The target is acyl-CoA thioesterase from Alicyclobacillus.

Target sequence: MFFESTIRVRFGDTDMYGHVNNASYATFMEEARVQFIEAHFEKLSLPIILASASYKFLAQTRFPEHRDIISRMWVTKMGHSSAELTTHLLAQDGTRLCECVVTVVHFDYHTQRPTRLPDDVRQVFQQYLHGEGEIPYGE

Starting binder: SEFSVYAELPLNYPPGPTRARFRVRRPGSDPADYEFRVEWDRFRDRGDATRILARLLRLAERRIRRALQ

Folding the sequences together gives this model.
């Protein structure tokens, strides 16, 4: 399955011509991850850090035409201490705006080392796990 | 037009400057690698990484705009 949520585009996310700054997508993608965490876990503080991020920009987002955009998120890889999360942002008409792939690492701040993904996290991520290159919506 | 940006972030969290690298890729062009110094007080949460990634995306966009002019 994939996790679907809505991201609100704000006026401050845009330039003087109403185009969403590409930098704003880092914030949109973080918001999508926060919404995923809030939907599945009672704890807001999950000690996961970003080890890498990839962004592919496919089409411009415009304010206010694209005031609400759709986020679709799933897991593309799960390791011992890490996971790879893929997020697609779409316009309401289905146009793909941006694709993001992040590697997140479960991290113990006391030891300053990666630690195993907890079983409750692994159980949630497993529900969203798909093969490499697979898009679980719309084919 | 279509392009992508890839960035790696350090996992350690000593106070002070560190290096961030990013690669910009456009169809039909060779990838371009960039490195710049960022200052991390510490890498405690996703908020700090997001701020750095947003800065990296702004730098990448400026480089692409210059290349298209």
């Amino acid at each position: 399955m994939f996790f679907e949520s809505t991201i609100r585009v704000r006026f401050g996310d845009t330039d003087m011509y109403g185009h969403v700054n590409n930098a704003s997508y880092a914030t949109f993608m973080e918001e999508a991850r926060v919404q995923f965490i809030e939907a599945h876990f009672e704890k807001l503080s999950l000690p996961i850090i970003l080890a890498s991020a990839s962004y592919k920009f496919l089409a411009q987002t415009r304010f206010p035409e694209h005031r609400d955009i759709i986020s679709r998120m799933w897991v593309t890889k799960m390791g011992h201490s890490s996971a790879e999360l893929t997020t697609h942002l779409l316009a309401q008409d289905g146009t793909r705006l941006c694709e993001c792939v992040v590697t997140v690492v479960h991290f113990d701040y006391h030891t300053q080392r990666p630690t195993r993904l907890p079983d409750d996290v692994r159980q949630v991520f497993q529900q969203y796990l798909h093969g490499e290159g697979e898009i679980p919506y719309g084919e | 037009s279509e392009f992508s940006v890839y960035a790696e972030l350090p996992l350690n969290y000593p106070p002070g400057p560190t290096r961030a690298r990013f690669r910009v890729r456009r169809p039909g062009s060779d990838p371009a690698d960039y490195e710049f110094r960022v200052e991390w007080d510490r890498f405690r949460d996703r908020g700090d990484a997001t701020r750095i990634l947003a800065r990296l995306l702004r730098l990448a966009e400026r480089r692409i705009r210059r290349a298209l002019q």

All structures and binding outcomes here are computed predictions, and none is an experimental measurement.

Suppose we introduce A7G/L9F/F43P into the binder. What happens to binding?

Result: Predicted binding decreases, so the starting binder remains the parent sequence, the best design so far. Its strand residues A7 and L9 form backbone hydrogen bonds with target A53 and A51. The mutant cannot be placed reliably on the target, and no single substitution can be blamed.

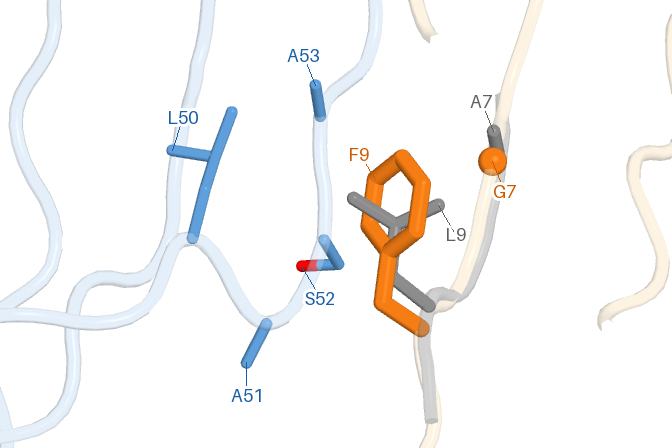
L9F and A7G beside target L50 to A53, with old side chains gray, new ones orange and target residues blue. Only one of the repeated predictions is pictured each time, with dashes for its possible hydrogen bonds; the description keeps to bonds found in a majority of the models.

Does F3Y/E8L/L11I compromise recognition of the target?

Result: No, predicted recognition improves, and this becomes the parent sequence. Binder Y3 keeps the contacts with target F57 and adds a hydrogen bond to target N22, a plausible benefit of its hydroxyl. Binder position 8 stays peripheral, while position 11 loses target V105.

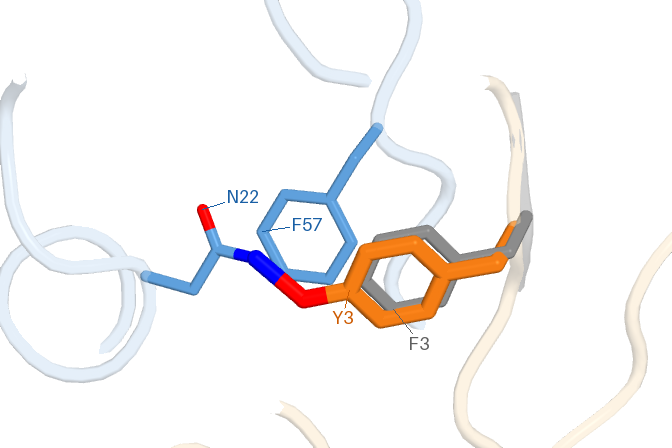
F3Y with target N22 and F57.

Does I11E/Y13S/P14A damage binding?

Result: It does; predicted binding suffers greatly. Binder I11 rests against target I49 and A51, whereas E11 finds no lasting contact, probably because charge suits this nonpolar patch poorly. A hydrogen bond from binder S13 to target Q112 does not compensate.

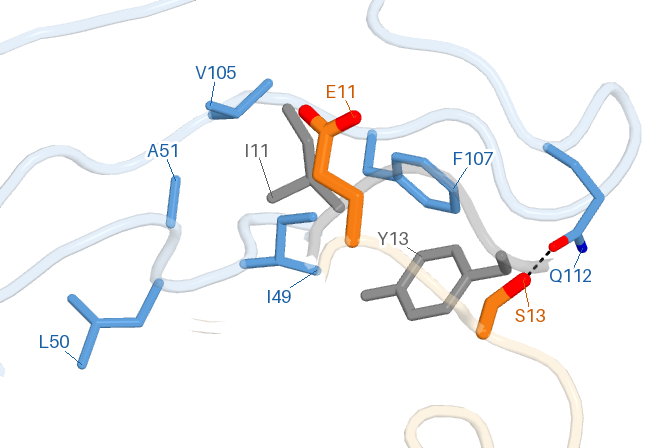
I11E and Y13S with target I49, A51, V105, F107 and Q112.

Does R42P hurt or help binding?

Result: It helps in the prediction and joins the parent sequence. Binder R42 has no stable partner, but P42 lies against target I49. Binder I11 gains target F107, and binder F43 gains target F107 and Q112, suggesting that proline's rigidity settles the loop favorably.

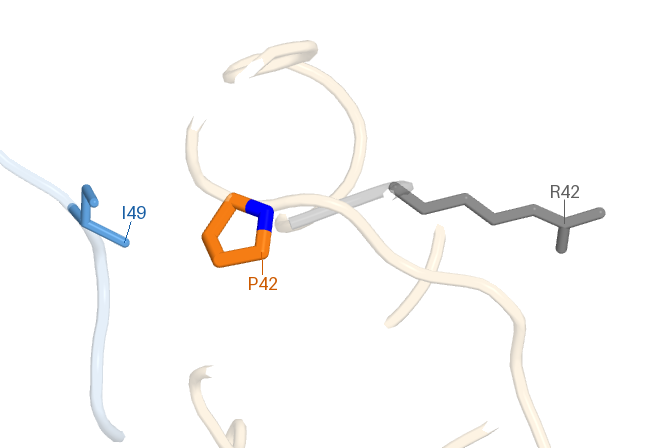
R42P near target I49, with the old binder overlaid on the new pose.

If we introduce Y3R/A7L/F43L, what happens to binding?

Result: Predicted binding falls sharply. Binder R3 keeps its backbone bond to target F57 but loses the packing there and the bond to target N22. Binder L43 retains its partners and L7 reaches target Y55, yet binder L9 slips off target L50.

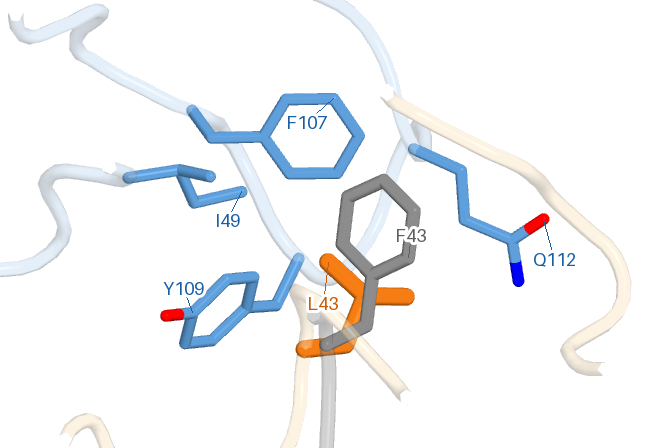
F43L with target I49, F107, Y109 and Q112.

Does V5P/R44M/R58F compromise recognition?

Result: Yes, predicted recognition is severely compromised, and no reliable bound arrangement emerges. Binder V5 pairs with the backbone of target Y55. Proline lacks an amide hydrogen and may break that pairing, though replacing binder R58, which contacts target A23, could also matter.

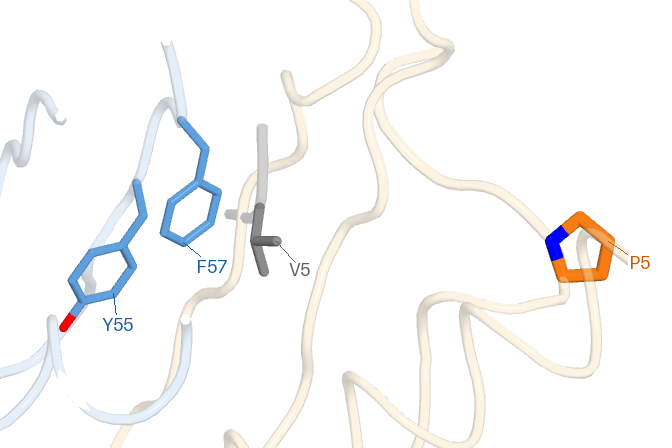
V5P near target Y55 and F57, with the mutant overlaid on the earlier design's pose.

Is V5T alone damaging to binding?

Result: It is; modelled binding suffers greatly. The backbone bond to target Y55 survives, so the contacts do not explain the loss. Threonine resembles valine in shape, suggesting that its polar hydroxyl is unwelcome here.

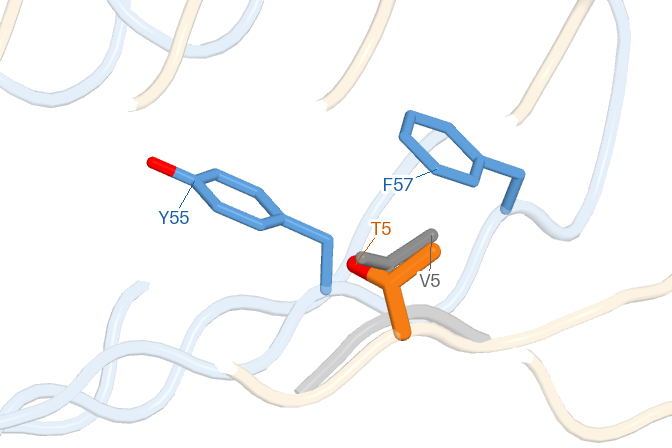
V5T with target Y55 and F57.

Will Y3L hurt or help?

Result: It hurts predicted binding. Leucine preserves both contacts with target F57 but cannot hydrogen-bond to target N22, supporting a role for tyrosine's hydroxyl. Contact with target K56 also shifts from binder S4 to E2.

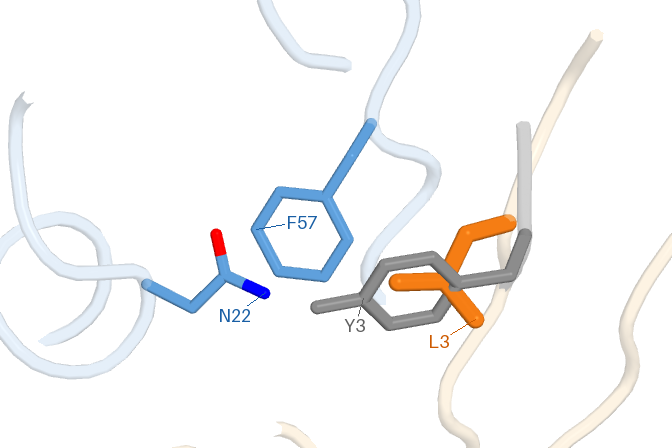
Y3L with target N22 and F57.

What happens to binding with Y3A/L8V/R65I?

Result: Predicted binding decreases. Binder A3 holds only the backbone bond to target F57, losing the ring's packing and the bond to target N22. Binder positions 8 and 65 merely graze the target before and after, making position 3 the likeliest cause.

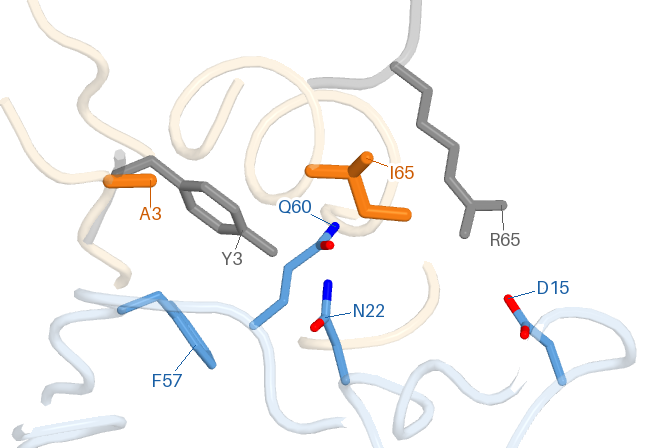
Y3A and R65I with target D15, N22, F57 and Q60.

Does R46K compromise recognition?

Result: No, predicted recognition is essentially unaffected, and the parent sequence stays. Lysine keeps the positive charge and meets target S45 more fully than arginine, apparently to little effect.

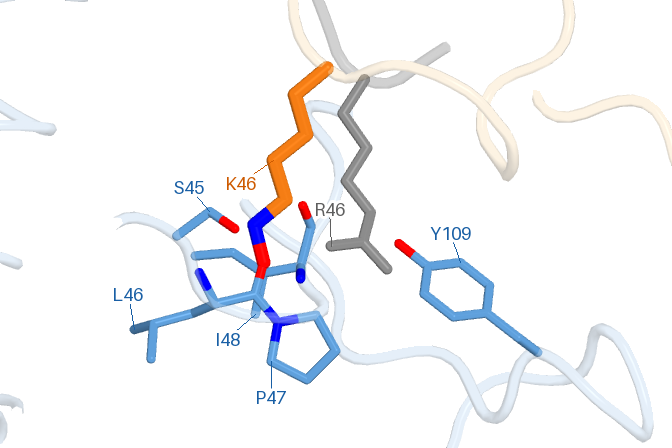
R46K with target S45 to I48 and Y109.

Would Y13P/P42R/R46P damage binding?

Result: It wouldn't; predicted binding holds about steady, and the mutant is not carried forward. Binder positions 13, 42 and 43 lose their packing against target Q112, I49 and F107, respectively. A new hydrogen bond from binder N12 to the backbone of target Q112 may offset this.

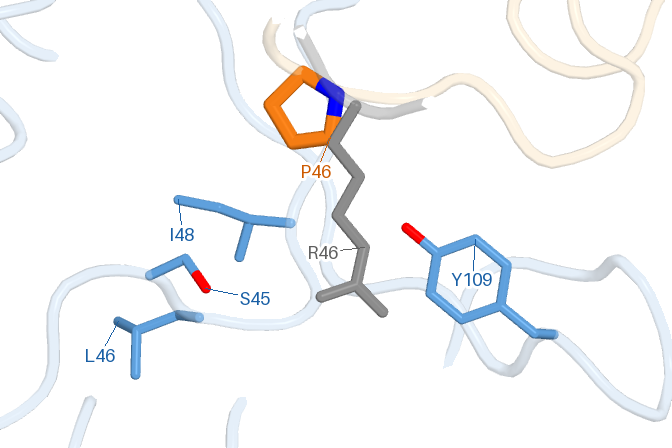
R46P with target S45, L46, I48 and Y109.

Does L9I/P42E/A49R hurt or help?

Result: It hurts predicted binding badly. Binder R49 bonds to the backbone of target L50, but binder I9 loses that leucine and E42 loses target I49. Binder I11 and F43 also leave target F107. The lost nonpolar packing probably outweighs the added bond.

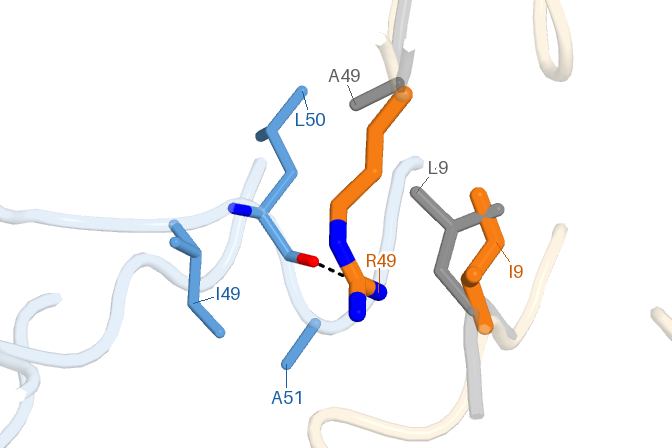
L9I and A49R with target I49, L50 and A51.

Suppose we introduce S4I/V5F/A49V. How does binding respond?

Result: Predicted binding drops steeply. All three positions keep their partners, and binder F5 adds packing against target Y55. However, binder Y6 loses target S52, L9 loses target L50, and E61 loses its bond to target N22. The extra bulk may disturb the fit.

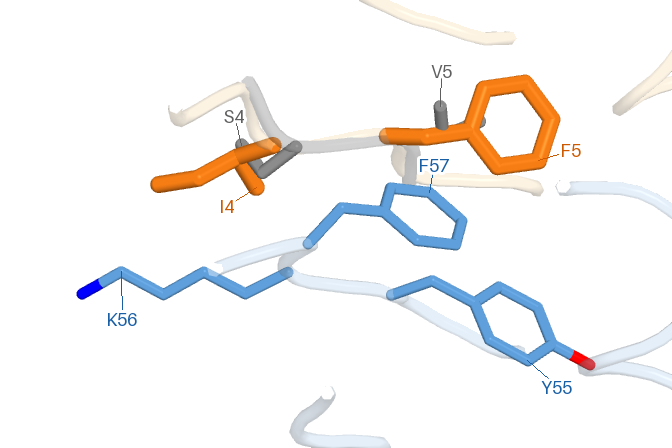
V5F and S4I with target Y55, K56 and F57.

Is recognition compromised by Y3Q/F43Q/A49K?

Result: Yes, severely in the prediction. Binder Q3 fails to reproduce the bond to target N22, and binder Q43 lets go of target F107, Y109 and Q112. Binder K49 bonds to the backbone of target L50, while binder L9 again loses that residue.

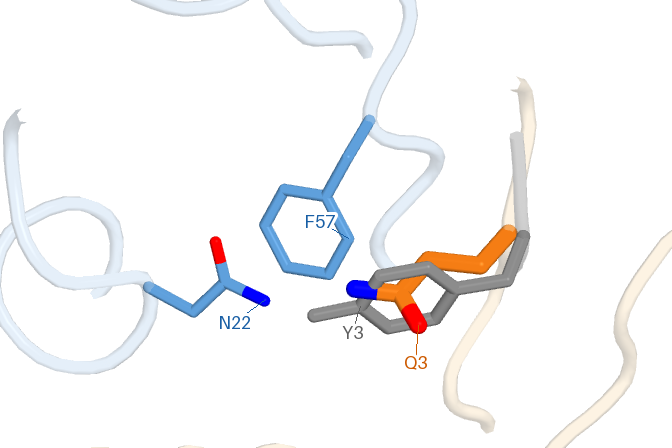
Y3Q with target N22 and F57.

Does A7V/F43A/E61K damage binding?

Result: It does; predicted binding suffers. Binder V7 maintains strand pairing, but the small A43 retains only target Y109. Binder K61 loses glutamate's hydrogen bond to the backbone of target N22. Either loss could contribute.

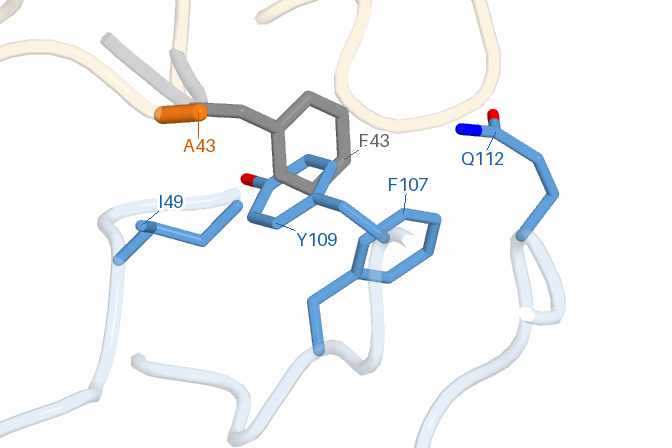
F43A with target I49, F107, Y109 and Q112.

Will I11Y/F43S/T50V hurt or help?

Result: It helps predicted binding, giving a new parent sequence. Binder Y11 spreads across target A51, V105 and F107, and its backbone bonds to target Y109. Binder N12 gains target F107, and W40 replaces P42 against target I49. These gains seem to outweigh binder S43 leaving the interface and V50 losing the hydrogen bond to target E30.

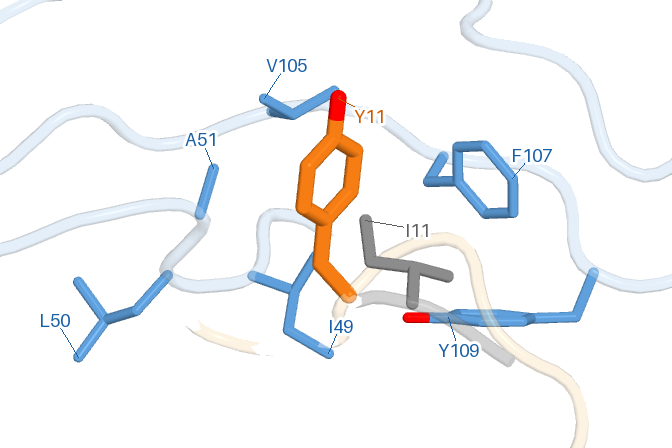
I11Y with target I49, A51, V105, F107 and Y109.

What happens to binding if we introduce D45G/R46P/V50T?

Result: Predicted binding increases, and all three substitutions are kept. Binder T50 restores the hydrogen bond to target E30 while still touching target A26. Binder P46 settles against target S45, and G45 makes no lasting contact. The restored hydroxyl plausibly contributes, but its effect is not isolated.

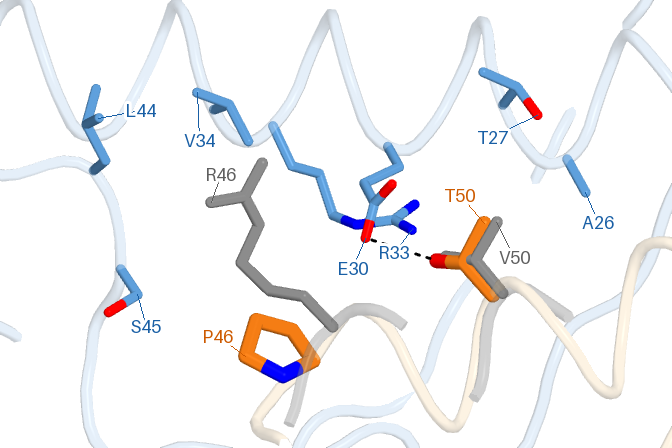
V50T and R46P with target A26, E30, V34 and S45.

This last mutant is the best design overall, with a confidently modelled interface and far better predicted binding than the start. It carries F3Y/E8L/L11Y/R42P/F43S/D45G/R46P.

Final binder: SEYSVYALLPYNYPPGPTRARFRVRRPGSDPADYEFRVEWDPSRGPGDATRILARLLRLAERRIRRALQ

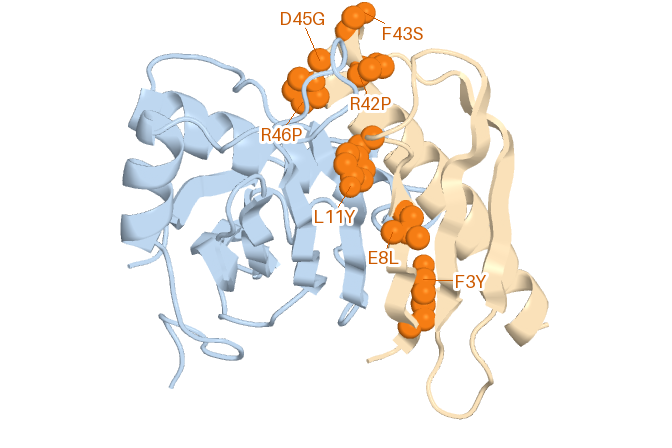
The final complex, with the target pale blue, the binder pale orange and side chains that differ from the start as orange spheres.

The predictions favor a binder strand whose positions 3, 5, 7 and 9 pair with the backbone of target F57, Y55, A53 and A51. Tyrosine suits position 3, combining ring packing with a hydrogen bond to target N22. Valine is preferred at 5, where even threonine is costly. Alanine at 7 and leucine at 9 are worth retaining, although their replacements appear only alongside other substitutions.

In the binder's loops, the predictions favor aromatic or nonpolar cover for target I49, A51, V105 and F107, supplied by binder Y11 and W40. Proline at 42 helps as a lone substitution, and F43 appears dispensable in the designs carrying Y11. On the binder's helix, the favored design has a small A49 against target L50, T50 bonding to target E30, nonpolar L53 and L57 against target A53, Y55 and F57, and E61 bonding to target N22.

The predictions argue against proline within the pairing strand, negative charge at binder position 11 and larger side chains at binder position 49. Every mutant enlarged at 49 loses the packing of binder L9 against target L50 and fares far worse, despite gaining other contacts.